# Nanobody variants against a four helix bundle protein from Luteitalea

Target, the Luteitalea four helix bundle protein: MSELPRQDLVARARVFSVRLLKVCEGLFRDPGCSRRFVENLAAAGTAIGQNLSEAQSSMSRRQMAQCYRVALRESREARHSLQIVHDLHKGDASEVAWLAGEANEFIAMLVTSVRRLDEPADRDGSLR

Starting nanobody, numbered sequentially along the chain: EVQLVESGGGLVQAGGSLRLSCVASGIITDFHVMAWYRQPPGNERDWVATIYRENKDYADSVKGRFTVSRDNAKNTLYLQMNSLEPEDTATYYCWDDQSQIWGQGTLVTVSS

A model of the two together, with the target as the first chain:
């Protein structure tokens, strides 16, 4: 069964999380940024990799799909918040743009993977 | 308010081709994750294809027959459908993941 790239995707999400948190450090020091907003952005963005890593240890297609579904939701939330950061003209513009692009990469890959894992079982429901 | 308008559907014989278009009222650049879905009569919407930058992905049932592409200058997403089969009969919808907006759909009927 074809799965989302396991270690490559998790490693990619770790790079995303590090660069996101560096942007968030600057935003936390910006008096024009809501602290809650920056906390929510940081939480959503780091949750992507957490759920992708959890999916690697999943025991079944259903459990794996749930992890990917959460990662997809967090990617969309992070993208939304990064668009707000961009529209506020805050943070380093090239870093914010890169982060939004990476969120879109996760979204594109996860949409496919969630859909395929949700299909009726004409395959073994266990993950290998 | 973003709107997506699909066109290019119609009646076609099995083995034929159609090109669907989806014109956006906003910007659909390489930066948008865009997709095509289809809803066969009496069934739920099924994913067909996704495009983001150069990355394209397809449902197994349409690989090799369908091609998704975009023209950023025209704010238009395309779906080229070749070797059409009766099972491809559906209303085809455009989706913009950025705005979470569906188009109104365009009907494709493939007769045997």
């Amino acid at each position: 069964m074809s799965e989302l790239p396991r270690q490559d995707l998790v490693a990619r999400a770790r790079v995303f999380s590090v660069r996101l948190l560096k942007v968030c450090e600057g935003l936390f020091r910006d008096p024009g940024c809501s602290r809650r907003f920056v906390e929510n952005l940081a939480a959503a963005g780091t949750a992507i990799g957490q759920n992708l890593s959890e999916a690697q240890s999943s025991m079944s297609r259903r459990q794996m799909a749930q992890c990917y579904r959460v990662a997809l939701r967090e990617s969309r939330e992070a993208r939304h918040s990064l668009q707000i950061v961009h529209d506020l003209h805050k943070g380093d513009a090239s870093e914010v743009a890169w982060l939004a692009g990476e969120a879109n990469e996760f979204i594109a890959m996860l949409v496919t993977s969630v859909r395929r894992l949700d299909e009726p079982a004409d395959r073994d429901g266990s993950l290998r | 308010e973003v709107q997506l308008v699909e066109s290019g559907g119609g009646l076609v014989q099995a083995g034929g081709s159609l090109r669907l278009s989806c014109v956006a009222s906003g910007i659909i650049t390489d930066f948008h994750v865009m997709a095509w879905y289809r809803q066969p009569p009496g069934n739920e919407r099924d994913w067909v294809a996704t495009i983001y930058r150069e990355n394209k992905d397809y449902a197994d049932s349409v690989k090799g027959r369908f091609t998704v592409s975009r023209d950023n200058a025209k704010n238009t997403l395309y779906l080229q459908m070749n070797s059409l089969e009766p099972e491809d009969t559906a209303t085809y919808y455009c989706w913009d993941d950025q705005s979470q907006i569906w188009g109104q759909g365009t009907l494709v009927t493939v007769s045997s």

All structures and binding effects described here are computed, and none has been measured.

## Y52L/Y58F/Q100W

Y52L/Y58F/Q100W ranks far worse than the starting design, which remains the running best. In the binder's CDR2, Tyr52 originally lies against target Gly101, Asn104 and Glu105 and hydrogen-bonds to the Gly101 backbone, while the Tyr58 backbone bonds to target Arg116. CDR3 Gln100 only grazes the target. The variant has no reliable pose, and the loss cannot be assigned to one substitution.

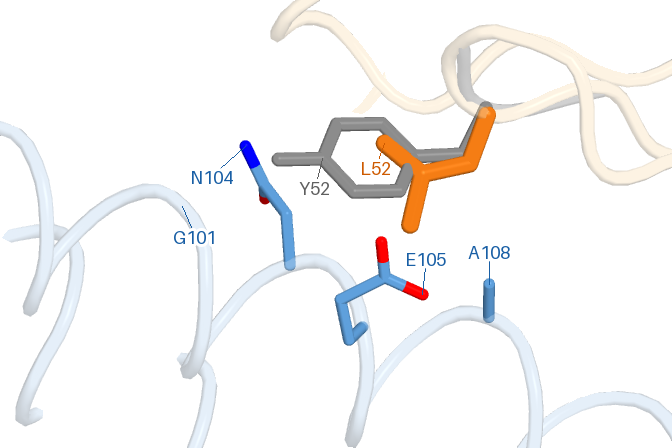
Y52L overlaid on the earlier pose near target Gly101, Asn104 and Glu105, with the old side chain gray, the new one orange and target residues blue. Only one of the repeated predictions is pictured each time, with dashes for its possible hydrogen bonds; the text goes by what most predictions agree on, which may be fewer bonds.

## F31N/D97Q/Q98Y

Predicted binding is much weaker with F31N/D97Q/Q98Y, and no dependable complex emerges. CDR1 Phe31 normally contacts target Ala100 and Asn104, and CDR3 Gln98 makes little contact. The clearest chemical loss is the charge of binder Asp97, which forms salt bridges with target Arg76 and Arg79.

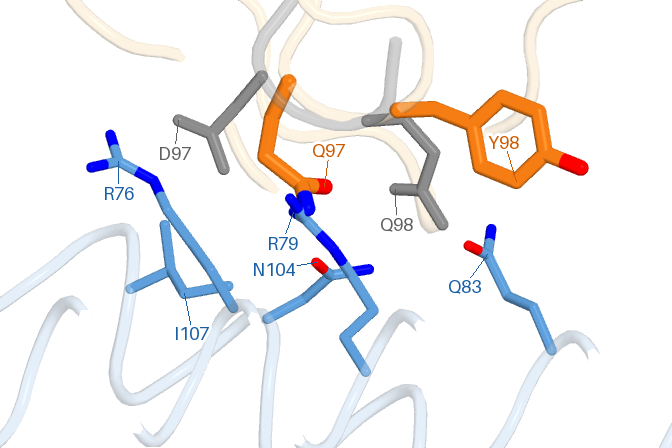
D97Q and Q98Y overlaid on the earlier pose near target Arg76, Arg79 and Gln83.

## Q100R

Q100R ranks about the same and is not retained. Binder Arg100 packs against target Arg76, which glutamine only brushed, but the added contact may be offset by repulsion between two positive charges. Binder Phe31 also leaves target Ala100.

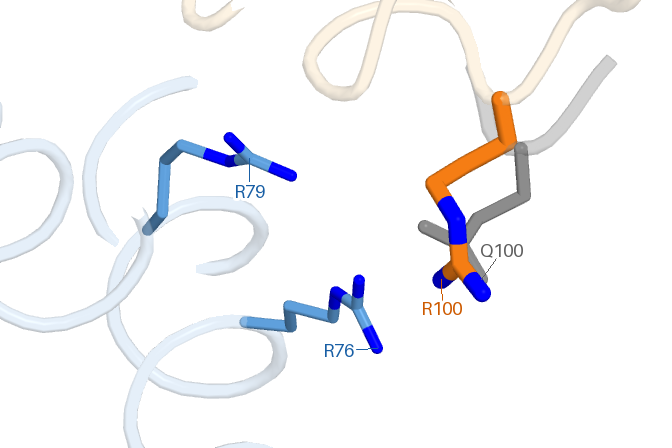
Q100R beside target Arg76 and Arg79.

## D97Q

On its own, D97Q has a large negative predicted effect and leaves the pose uncertain. Glutamine can hydrogen-bond but cannot replace the salt bridges to target Arg76 and Arg79, suggesting that the charge of binder Asp97 anchors CDR3.

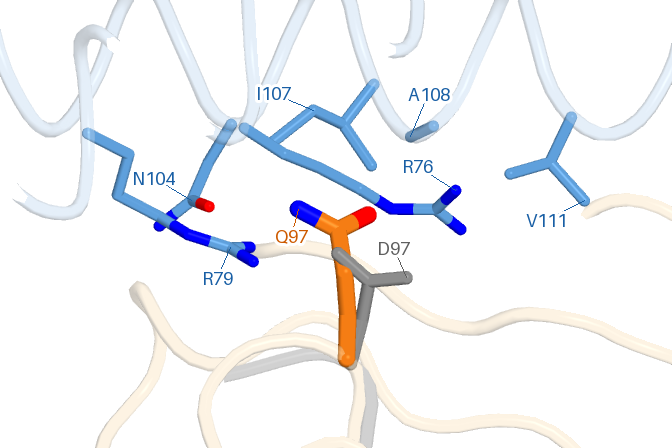
D97Q overlaid on the earlier pose near target Arg76 and Arg79.

## T50S/Y58K/Q98R

T50S/Y58K/Q98R ranks far worse, with no credible pose. Serine removes a methyl group from CDR2 Thr50, which rests on target Ala108. The other substitutions put positive charges at binder positions near target Arg116 and Arg79, so either lost packing or repulsion could contribute.

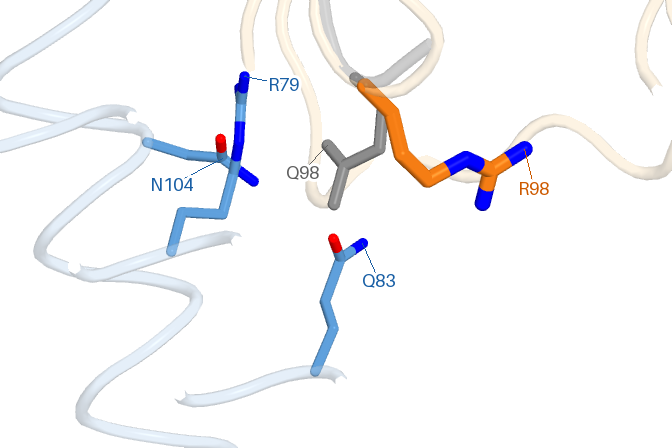
Q98R overlaid on the earlier pose near target Arg79, Gln83 and Asn104.

## D57S/Y58Q/Q98K

With D57S/Y58Q/Q98K, predicted binding is weaker and the pose is unresolved. The variant shortens CDR2 Asp57, which packs against target Thr112, removes the neighboring aromatic ring, and again places a positive residue near target Arg79. Their separate effects are unknown.

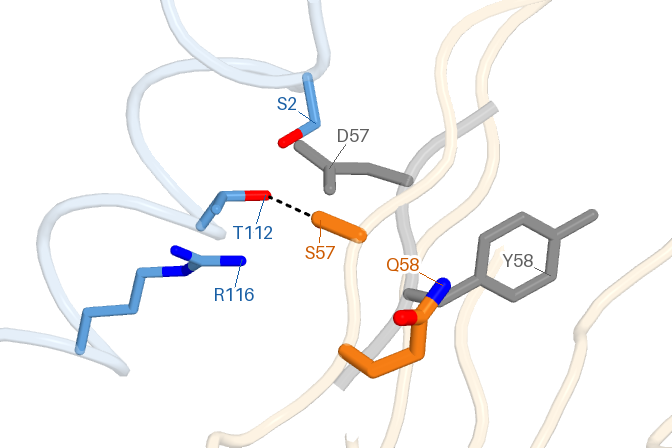
D57S and Y58Q near target Ser2, Thr112 and Arg116.

## N55Y

N55Y ranks better and becomes the running best. CDR2 Asn55 hydrogen-bonds to target Glu105, whereas tyrosine reaches across target Ser2, Ala108 and Met109 and hydrogen-bonds to Thr112. Covering this partly nonpolar surface appears to outweigh the lost bond, along with the loss of binder Phe31's contact with target Ala100 and framework Asp46's salt bridge to target Arg115.

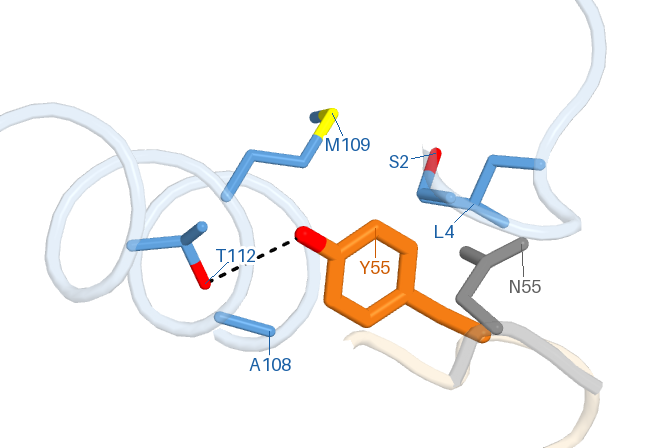
N55Y near target Ser2, Ala108, Met109 and Thr112, with the old binder overlaid on the new pose.

## Y55E/D57N/D97K

The predicted effect of Y55E/D57N/D97K is strongly negative, and the binder cannot be placed reliably. The Tyr55 ring is removed, as is the charge of binder Asp57, which now pairs with target Arg116. Lys97 also reverses the charge facing target Arg76 and Arg79, a likely contributor given the result of D97Q.

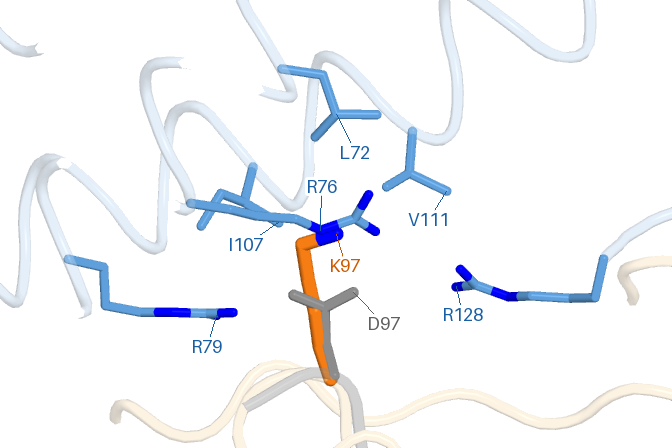
D97K overlaid on the earlier pose near target Arg76 and Arg79.

## T50I

T50I strengthens predicted binding and is carried forward. Binder Ile50 keeps threonine's contact with target Ala108 and extends to Val111, and a larger, fully nonpolar side chain plausibly suits these hydrophobic neighbors. The salt bridge between binder Asp46 and target Arg115 also returns.

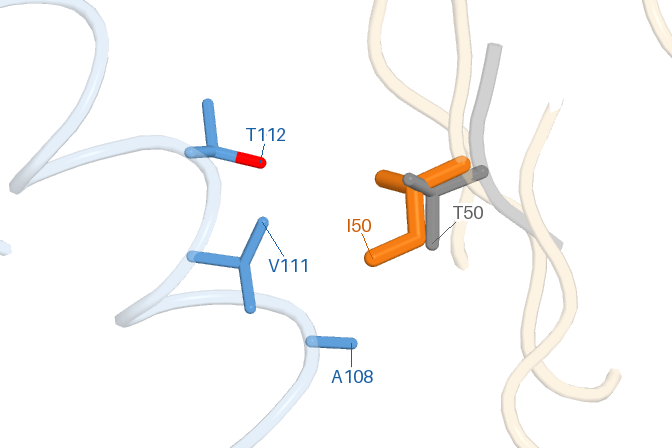
T50I beside target Ala108, Val111 and Thr112.

## I50F/D57E

I50F/D57E ranks far worse than the running best. The pose shifts, and binder Phe50 touches target Leu4, Ala108 and Thr112 but no longer Val111. Binder Glu57 gains contacts near the target's N-terminus, including a salt bridge to Arg6, while keeping the one to Arg116. However, binder Val33 leaves target Ile107, and Tyr55 trades target Ala108 and Met109 for Leu4 and Pro5. The new contacts apparently do not compensate for disturbed packing along the helix.

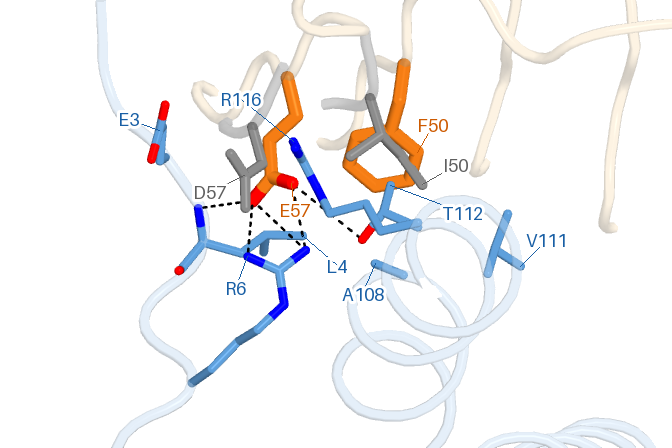
D57E and I50F near target Leu4, Arg6, Ala108, Val111, Thr112 and Arg116.

## Y52R/D57L

Predicted binding falls sharply with Y52R/D57L, which yields no trustworthy pose. A long, charged side chain replaces the binder ring lying on target Asn104 and Glu105, and leucine cannot maintain Asp57's salt bridge to target Arg116. Either could be responsible.

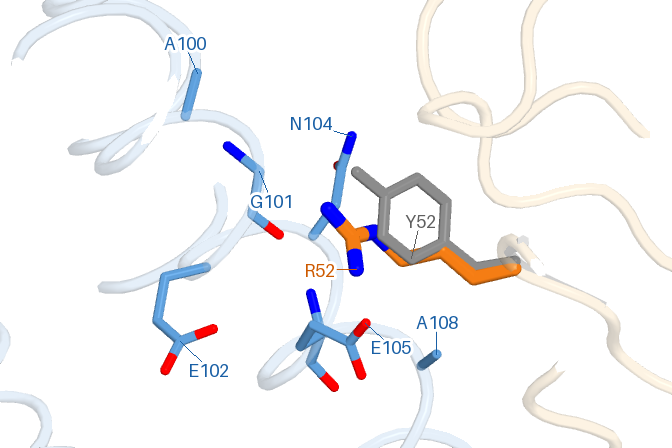
Y52R overlaid on the earlier pose near target Gly101, Asn104 and Glu105.

## V33Q

V33Q ranks far worse, and its binding mode is uncertain. CDR1 Val33 sits against target Asn104, Ile107 and Ala108. Glutamine is probably too long and polar for this close, largely hydrophobic contact.

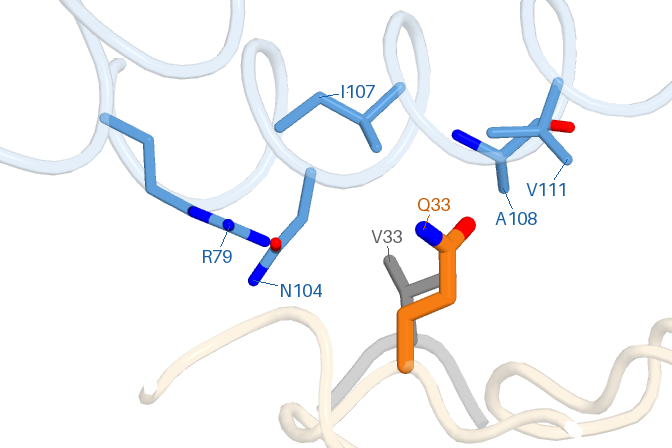
V33Q near target Asn104, Ile107 and Ala108.

## K56I/D57N/Q98E

The predicted effect of K56I/D57N/Q98E is positive, and all three substitutions join the running best. Binder position 56 has no persistent target contact before or after. Asn57 stays on target Thr112 but gives up the Arg116 salt bridge, while Glu98 stays on target Arg79 and loses a hydrogen bond to Asn104. These contacts do not explain the gain, although a negative charge near Arg79 may help.

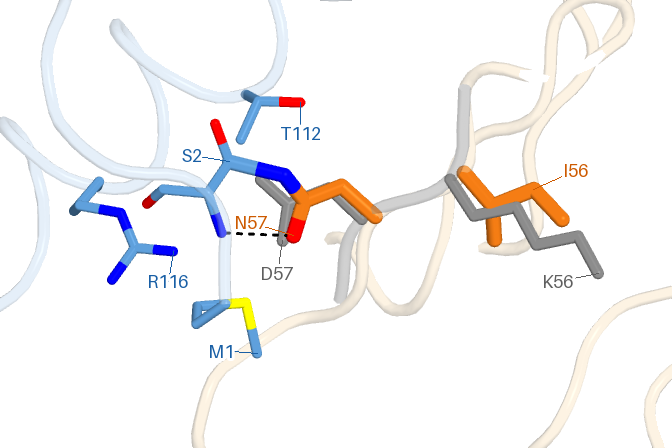
D57N and K56I near target Met1, Ser2, Thr112 and Arg116.

## Y52R

As a single substitution, Y52R makes predicted binding much weaker, without a well-defined pose. Binder Tyr52 covers target Gly101, Asn104 and Glu105. Arginine might be expected to pair with Glu105, but its length or charge seems poorly suited to the site.

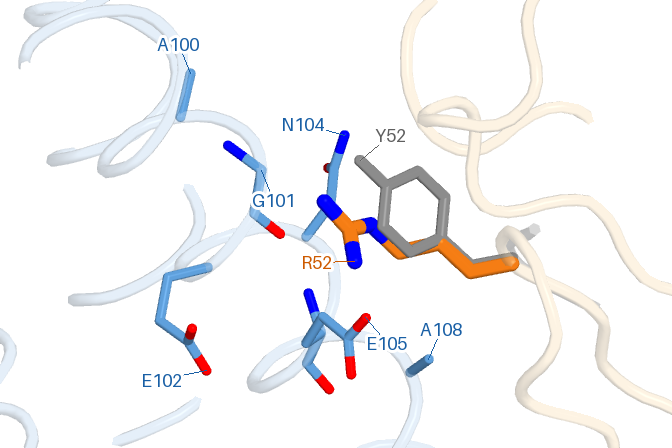
Y52R overlaid on the earlier pose near target Gly101, Glu102, Asn104 and Glu105.

## Y52P/Y58F

Y52P/Y58F ranks far worse and gives no convincing complex. Binder Tyr58 now only skims target Met1 and Arg116, and loses just a hydroxyl. Proline removes the ring contacts at position 52 and may distort CDR2, although its effect is not isolated.

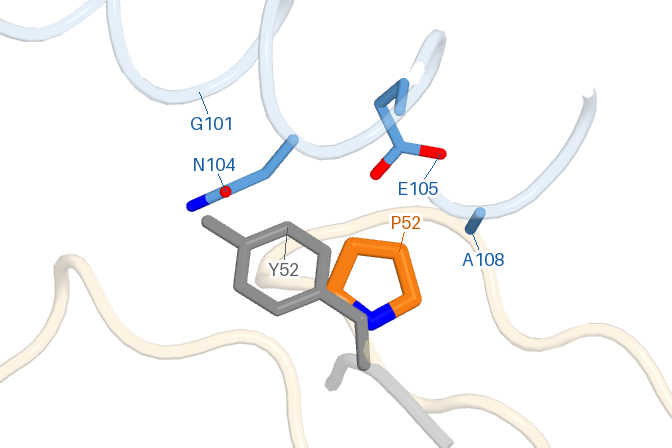
Y52P near target Gly101, Asn104 and Glu105.

## Y52F/D97S

For Y52F/D97S, the predicted effect is strongly negative and the pose is again undetermined. Phenylalanine preserves the binder's ring at position 52, but Ser97 cannot form salt bridges to target Arg76 and Arg79. That loss could suffice, so the variant says little about Phe52.

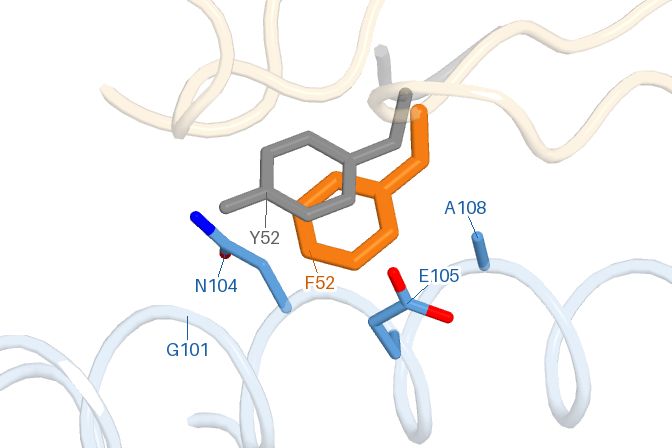
Y52F overlaid on the earlier pose near target Gly101, Asn104 and Glu105.

## D97W

D97W greatly weakens predicted binding, and no reliable pose is found. Tryptophan could in principle stack against target Arg76 or Arg79, but here a bulky neutral ring appears unable to replace the binder's small carboxylate.

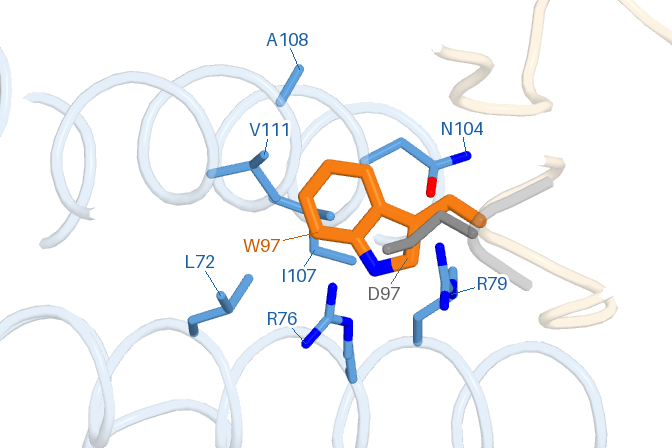
D97W overlaid on the earlier pose near target Arg76, Arg79 and Ile107.

## F31D/Y52S

F31D/Y52S ranks better and becomes the running best. Binder Asp31 only grazes target Asn104, losing the backbone hydrogen bond made by Phe31, while Ser52 exchanges tyrosine's packing for a hydrogen bond to target Glu105. The binder's Arg53 backbone also bonds to Glu105, and its Glu54 gains a salt bridge to target Arg12, despite approaching the like-charged Glu102. A small polar residue may let CDR2 settle closer, though neither substitution is tested alone.

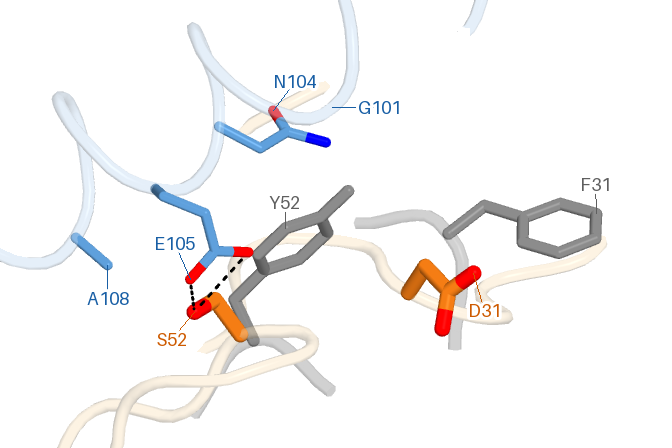
Y52S and F31D near target Gly101, Asn104, Glu105 and Ala108.

## Y55N

The reversion Y55N leaves predicted binding essentially unchanged, so Tyr55 stays. Binder Asn55 gives up packing on target Ala108, Met109 and Thr112 and regains its hydrogen bond to Glu105. Binder Asn57 bonds to target Thr112, Glu98 exchanges target Gln83 for an Arg79 salt bridge and an Asn104 hydrogen bond, and Val33 loses target Ile107. These changes seem to balance, suggesting that tyrosine's earlier advantage depends on its surroundings.

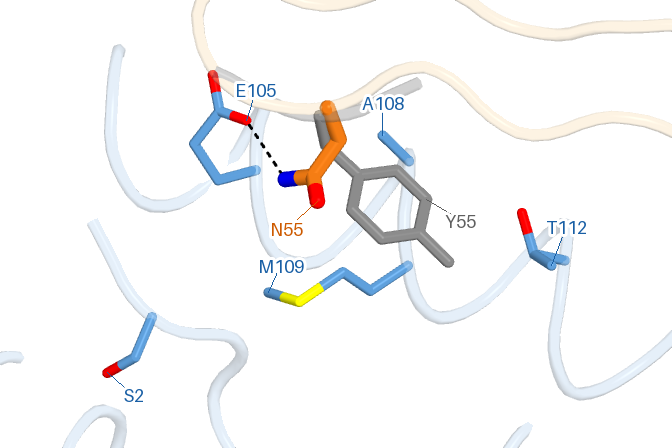
Y55N near target Glu105, Ala108, Met109 and Thr112.

## Final design and interface preferences

The best design overall carries F31D/T50I/Y52S/N55Y/K56I/D57N/Q98E. It ranks far better than the start, and its interface is predicted with confidence.

Final sequence: EVQLVESGGGLVQAGGSLRLSCVASGIITDDHVMAWYRQPPGNERDWVAIISREYINYADSVKGRFTVSRDNAKNTLYLQMNSLEPEDTATYYCWDDESQIWGQGTLVTVSS

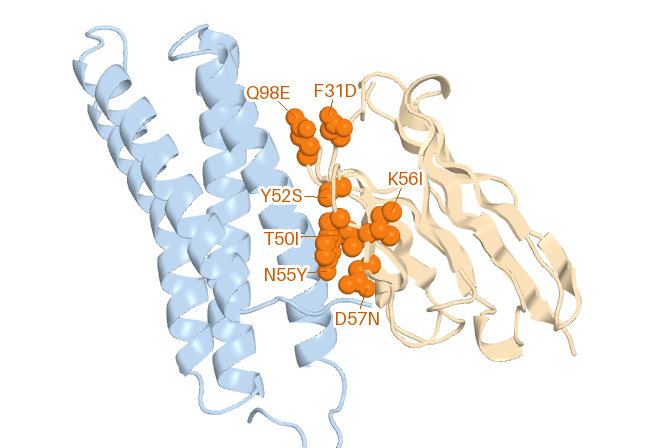
The final complex, with the target pale blue, the binder pale orange and side chains that differ from the start shown as orange spheres.

The predictions favor compact hydrophobic side chains on the target helix around Ile107, Ala108 and Val111, supplied by binder Val33 and Ile50. Binder Tyr55 extends this packing to target Met109 and Thr112, although asparagine does about as well in the final setting. Framework Trp47, never varied, rests on target Thr112 and Arg115.

Around this core, the predictions favor acidic partners for the target's arginines. The strongest case is binder Asp97 with target Arg76 and Arg79, since every variant replacing it ranks far worse. Binder Glu54, Asp46 and Asp60 pair with target Arg12, Arg115 and Arg116, respectively, but are not tested by substitution. Near target Glu105, the favored arrangement has a small hydrogen-bonding serine at binder position 52, introduced together with Asp31.

The predictions argue against removing the charge at binder position 97, glutamine at 33 and arginine at 52. Phenylalanine at 50, positive residues at 98 and replacements of Tyr58 also appear only in lower-ranking variants, but always alongside other substitutions, so those cautions are less certain.